Designing a nanobody against Peptidase C60

The target is a bacterial Peptidase C60: MSSVVNKTLKSSLLLLLVLAGCQSGSPPDATKPEKPKQTETTTSSSSTPSEKVDEEAFIPTRITIPTLDVKANIEVVGKDKQGRMDVPKQTDQVAWYKYGAKAGQTGNVVLAGHLDDQEGPAVFYDLAKIKKGQRIEVTGKTGQQVSYVVTNVMSYPVDEAPVGSIFGATVMNKLTLISCIGTFSESKGYDQRLVVTAEQDE

The starting nanobody, numbered sequentially along its chain: QVKLEESGGGLVQAGGSLRLSCAASGSTSSIINMGWFRQAPGKEREFVADIRSGRGWTYYADSVKGRFTIYRDNYKNTVYLQMNSLKPEDTAVYYCNAAVIGEIDDYWGQGTQVTVSS

All the structures and effects described here are computed predictions, judged at the binding interface, and none has been measured.

Mutant 1. It seems that Arg52→Tyr and Ile104→Leu, placed together in the starting design, our first template, are very unfavorable to predicted binding. In the template, Arg52 of CDR2 lies against a target helix, where it packs on Tyr125, hydrogen-bonds to that residue's backbone and forms a salt bridge with Asp126. Ile104 of CDR3 rests against the target's Lys131. The mutant cannot be placed on the target with confidence, so its contacts are unknown. Losing the arginine's charge and reach looks like the bigger disturbance, though the two changes are not separated.

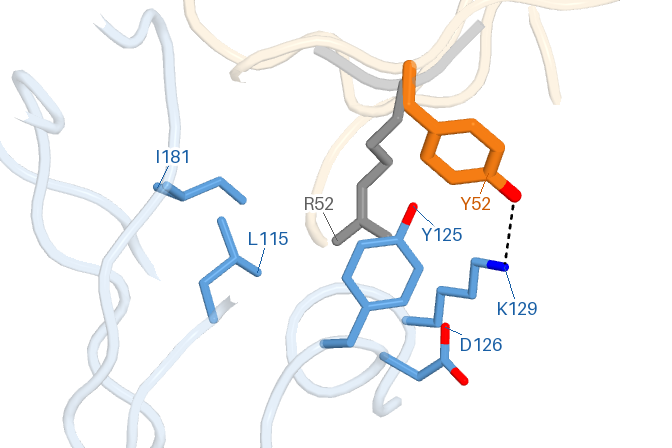
Arg52→Tyr near the target's Tyr125, Asp126 and Lys129, with the old side chain in gray, the new one in orange and target residues in blue. Only one of the repeated predictions is pictured each time, with dashes for its possible hydrogen bonds; the discussion ignores those that don't recur across predictions.

Mutant 2. Introducing Asn33→Tyr and Arg55→Glu is predicted to lower binding sharply, with no reliable bound arrangement. Asn33 of CDR1 only grazes the target's Lys129, but Arg55 of CDR2 is heavily engaged. It lies along the target's loop residues Asp116, Asp117, Gln118 and Phe184, and pairs its charge with Asp116. A glutamate would bring negative charge to two aspartates, a plausible source of repulsion, although the bulky tyrosine may also contribute.

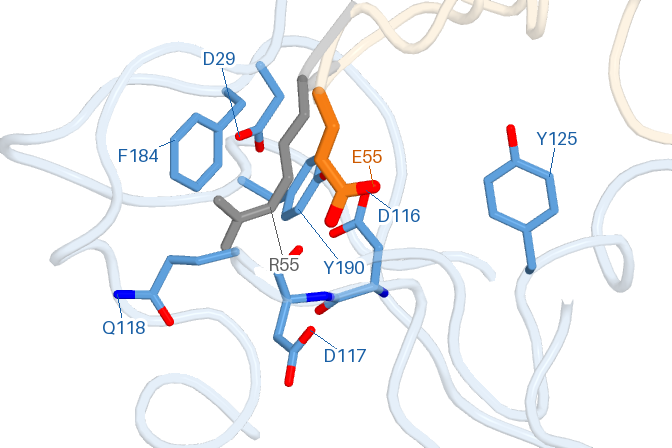
Arg55→Glu, laid onto the earlier design's pose, with the target's Asp116, Asp117, Gln118 and Phe184.

Mutant 3. Following Gly102→Pro and Glu103→Gly, both in CDR3, the modelled complex shows badly impaired binding and no dependable pose. In the template, Gly102 brushes the target's Ala128, Ile130 and Val153, while the backbone of Glu103 hydrogen-bonds to the target's Lys131. Glycine could in principle make that bond too, so the trouble may lie in loop shape. The mutant stiffens one position and loosens the next, and either could move the backbone out of place.

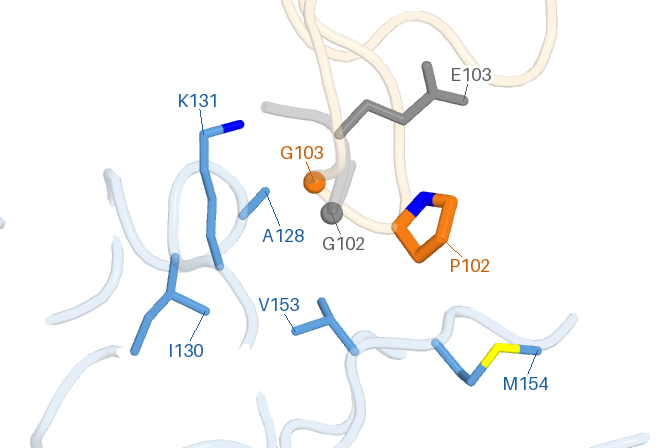
Gly102→Pro and Glu103→Gly beside the target's Ala128, Ile130, Lys131 and Val153.

Mutant 4. Predicted binding for Arg55→Tyr with Tyr59→Ile: likely far worse than that of the template. No convincing complex emerges. Tyr59 of CDR2 has no stable contact with the target at this stage, which casts more suspicion on position 55. Tyrosine offers plenty of surface for packing, but it cannot replace the arginine's salt bridge to the target's Asp116.

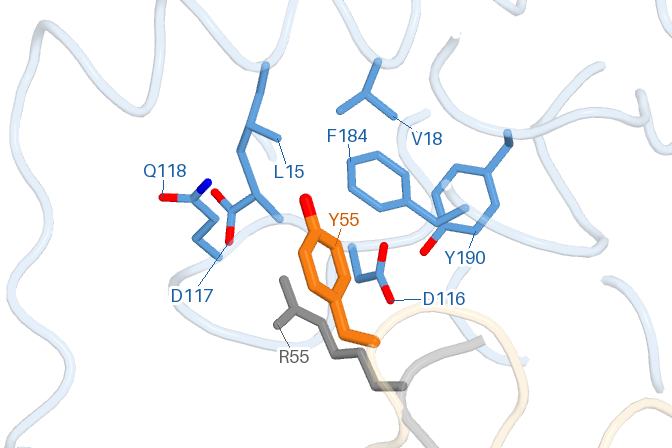
Arg55→Tyr with the target's Asp116, Asp117, Gln118, Phe184 and Tyr190.

Mutant 5. Consider Trp57→Asn with Gly102→Ile, a pair that tends to worsen predicted binding greatly and leaves the pose unresolved. Trp57 of CDR2 does two jobs in the template: it hydrogen-bonds to the target's Asp116 and spreads its rings over Gln118, Glu119, Gly120 and Tyr125. Asparagine can donate a hydrogen bond but covers much less surface. Isoleucine, meanwhile, adds a branched side chain where CDR3 already skims the target, so lost packing and new crowding are both possible causes.

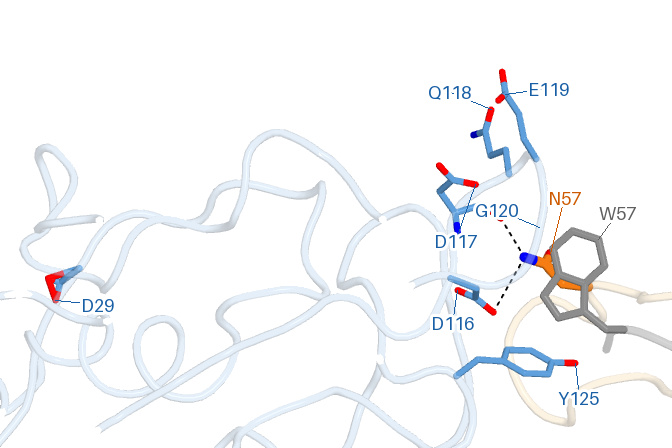
Trp57→Asn with the target's Asp116, Gln118, Glu119, Gly120 and Tyr125.

Mutant 6. It seems that Gly56→Ala and Tyr59→Asp, when placed in the template, are inconsequential for predicted binding. Neither CDR2 position holds a steady contact with the target before or after, which probably explains the tolerance. Nearby, the binder's Arg52 now sits close to the target's Lys129, another positive charge, with no evident net cost. The starting design remains the template.

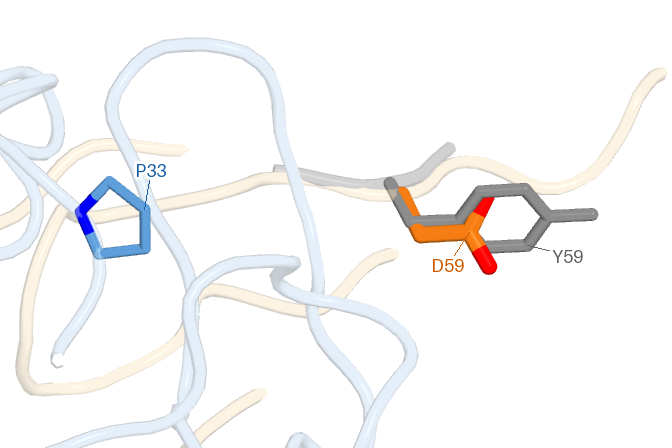
Tyr59→Asp with the target's Pro33.

Mutant 7. Introducing Ser30→Leu and Ser53→Asn is expected to raise binding to the target. In CDR1, Ser30 has no consistent contact, while the longer leucine just reaches Ser155 on a target strand. In CDR2, position 53 lightly touches the target's Gly182 as either serine or asparagine. A little extra contact at the rim may help, but such small differences do not clearly explain the gain or say which change supplies it. Both are carried forward in the new template.

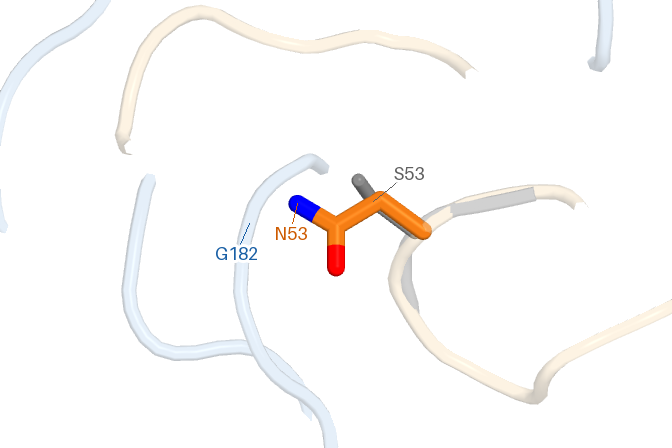
Ser53→Asn beside the target's Gly182.

Mutant 8. Following Ser29→Glu and Arg55→Asn, the complex shows severely impaired binding in the prediction, and the nanobody finds no trustworthy position. Ser29 of CDR1 makes only glancing contact with the target's Gln192. Asparagine at 55 is polar, but it is short and uncharged, so it would give up the salt bridge to the target's Asp116 and probably much of the packing. As with glutamate and tyrosine, the missing arginine is the likelier cause.

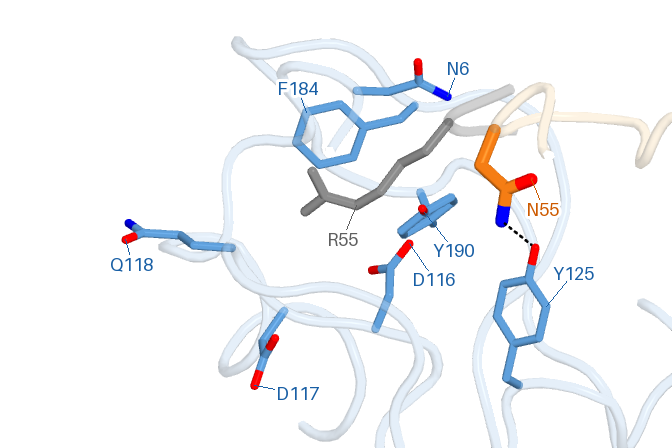
Arg55→Asn with the target's Asp116, Asp117, Gln118 and Phe184.

Mutant 9. Predicted binding for Ala99→Val with Ile104→Glu: likely equal to that of the template. Both changes are in CDR3. Valine gains a faint contact with the target's Lys129 that alanine lacks. Ile104 only skims the target's Lys131 in this template, and glutamate does the same. An acid next to a lysine might be expected to form a salt bridge, but none appears. Neither change is kept here.

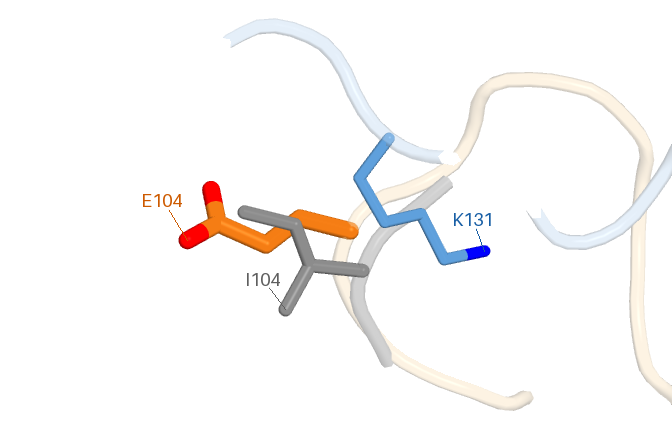
Ile104→Glu beside the target's Lys131.

Mutant 10. Consider Ala99→Pro with Ile101→Val, which together tend to improve computed binding. Proline picks up a light contact with the target's Lys129, and the smaller valine preserves the hydrophobic packing that isoleucine makes against Ile181 on a target strand. The nanobody also shifts on the target. Valine at 99 made a similar touch in mutant 9 without an overall gain, so that contact is a weak explanation. Perhaps proline steadies CDR3, or the trimmed side chain at 101 lets it settle better. This mutant becomes the template, with both changes.

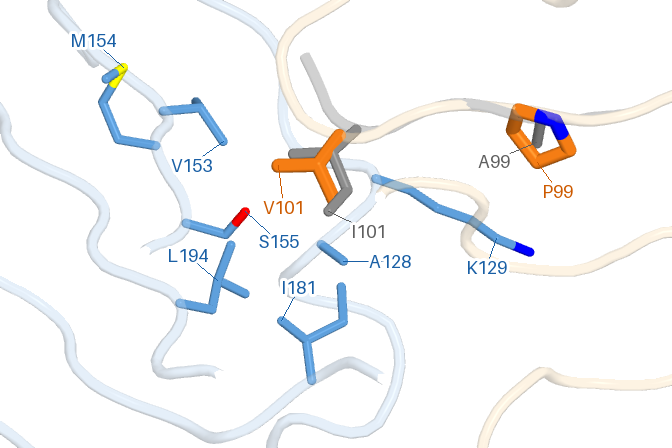
Ile101→Val and Ala99→Pro with the target's Ala128, Lys129, Val153 and Ile181.

Mutant 11. It seems that Ile32→Leu and Trp57→Phe, placed in this template, are strongly unfavorable to predicted binding. Leucine in CDR1 keeps the isoleucine's packing on the target's Ala128 and Lys129 and adds Ile181. Phenylalanine still lies against the target's Gly120 and Tyr125, but loses Glu119. It also touches Asp116 without hydrogen-bonding to it, since it lacks tryptophan's ring NH. The binder's Arg52 regains a salt bridge to the target's Asp126, absent in this template, while drawing near the positive Lys129. Together with mutant 5, this suggests that position 57 needs both a broad ring and a hydrogen-bond donor.

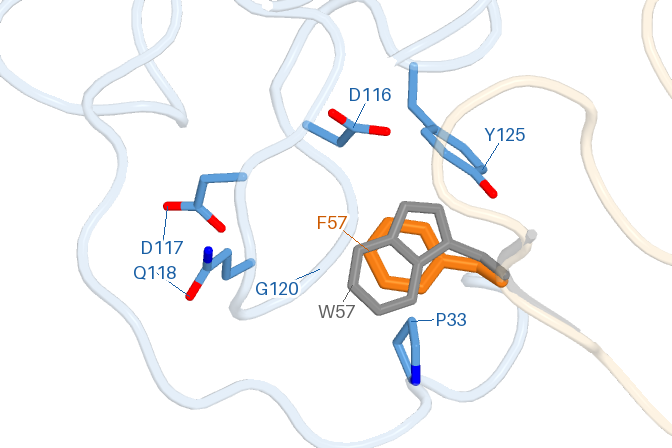
Trp57→Phe, with the old binder laid onto the new pose, near the target's Asp116, Gly120 and Tyr125.

Mutant 12. Introducing Asn53→Ser and Gly54→Leu is predicted to lower binding steeply, to the point that no credible complex forms. Asn53 only brushes the target's Gly182, and serine at 53 was already accommodated in the starting design. That points to Gly54, whose backbone hydrogen-bonds directly to the backbone of Gly182. So close an approach may leave no room for a side chain, or may need a CDR2 turn that glycine adopts most easily.

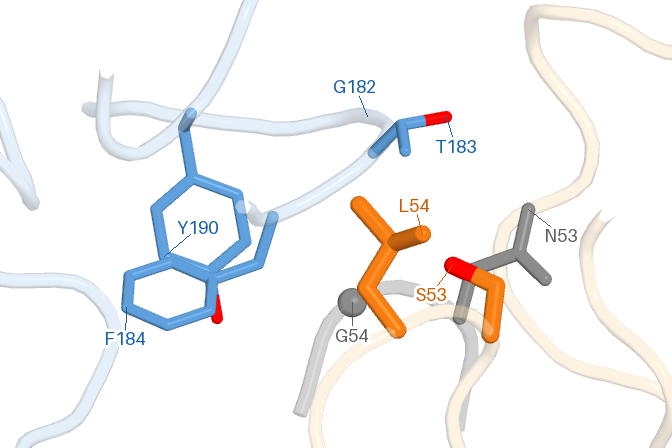
Gly54→Leu and Asn53→Ser, laid onto the earlier design's pose, with the target's Gly182, Thr183, Phe184 and Tyr190.

Mutant 13. Following Gly54→Ser and Ile104→Tyr, the modelled complex shows much weaker binding. Serine packs against the target's Tyr190, but the backbone bond to Gly182 is gone. Tyrosine at 104 leans more fully on the target's Lys131 than isoleucine does. The binder's Arg55 gains a hydrogen bond to Tyr190, and its Arg52 pairs with Asp126 while again nearing Lys129. These additions fail to compensate, which suggests that even a small side chain at 54 is costly, though the tyrosine cannot be cleared.

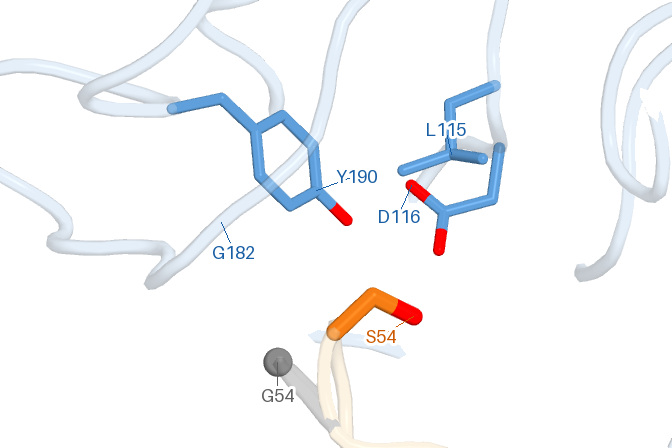
Gly54→Ser, with the old binder laid onto the new pose, near the target's Gly182 and Tyr190.

Mutant 14. Predicted binding for Arg52→His with Arg55→Pro: likely much worse than that of the template. Histidine still packs on the target's Tyr125 but loses the hydrogen bond to its backbone. Proline touches the target's Leu115 and Asp116, giving up the salt bridge and the contacts with Asp117, Gln118 and Phe184. The whole pose moves as well. Packing alone appears to be a poor substitute for the polar bonds these two long side chains make.

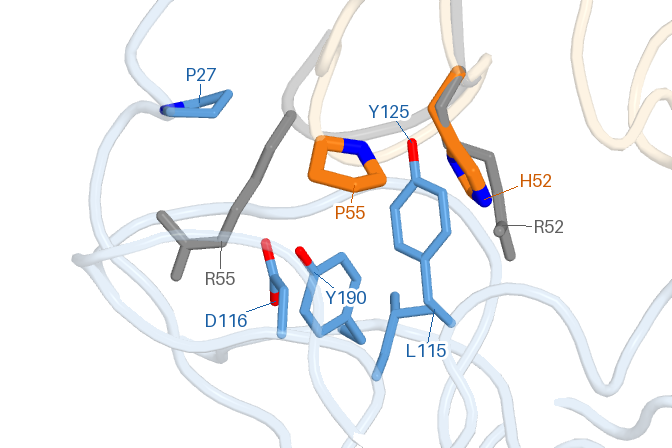
Arg55→Pro and Arg52→His, with the old binder laid onto the new pose, near the target's Leu115, Asp116 and Tyr125.

Mutant 15. Consider Met34→Thr with Ile104→Glu, a pair that tends to improve predicted binding. Position 34 in CDR1 has no lasting target contact as either residue, and glutamate at 104 only grazes the target's Lys131, as isoleucine does. The contacts therefore do not explain the gain. Threonine might adjust how CDR1 sits, or glutamate might feel a loose attraction to the lysine. However, the same glutamate brought no net gain in mutant 9, with a different partner and template. Both changes are kept.

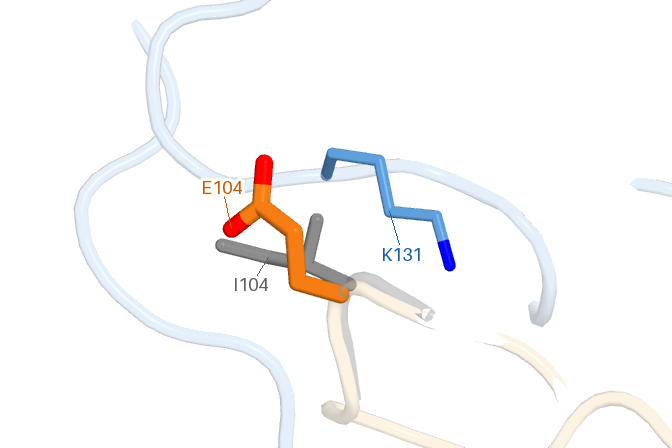
Ile104→Glu with the target's Lys131.

Mutant 15 is the best design overall, and is predicted to bind far better than the start, with a confidently modelled interface. It carries Ser30→Leu, Met34→Thr, Ser53→Asn, Ala99→Pro, Ile101→Val and Ile104→Glu. Two unchanged binder residues also contribute in this model: Asn33 hydrogen-bonds to the target's Lys129, and Tyr59 packs on its Tyr125.

The final sequence is: QVKLEESGGGLVQAGGSLRLSCAASGSTSLIINTGWFRQAPGKEREFVADIRNGRGWTYYADSVKGRFTIYRDNYKNTVYLQMNSLKPEDTAVYYCNAPVVGEEDDYWGQGTQVTVSS

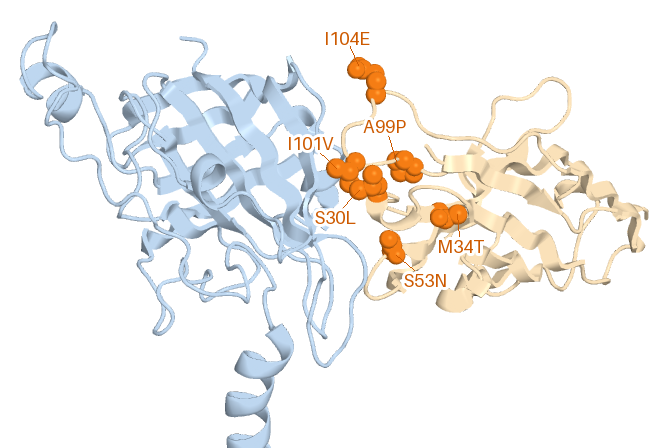
The whole final complex, with the target in pale blue, the binder in pale orange and the side chains that differ from the start as orange spheres.

What does this target want from a binder? Every change here came paired with another, so the roles of single residues are inferences, but the predictions consistently favor a conserved CDR2 core. Position 55 wants a long, positive arginine to lie along the target's acidic loop and pair with Asp116. Position 57 wants tryptophan, which bonds to the same aspartate while covering the loop and Tyr125. Position 52 wants arginine for its reach to the backbone of Tyr125, while its salt bridge to Asp126 appears dispensable. Position 54 is best left as glycine, although its bond to the target's Gly182 is not among the final model's main contacts.

Around that core, the predictions favor compact hydrophobic side chains, with the binder's Ile32 on the target's Ala128 and Lys129 and its Val101 on Ile181. They also favor keeping Gly102 and Glu103, which appear to position the CDR3 backbone against the target's Lys131. The predicted gains come from changes at the rim and a small trim at 101, so those are the places to explore. Avoid removing the charge at 55, shrinking the ring at 57, adding a side chain at 54, or trading the core's polar bonds for extra packing.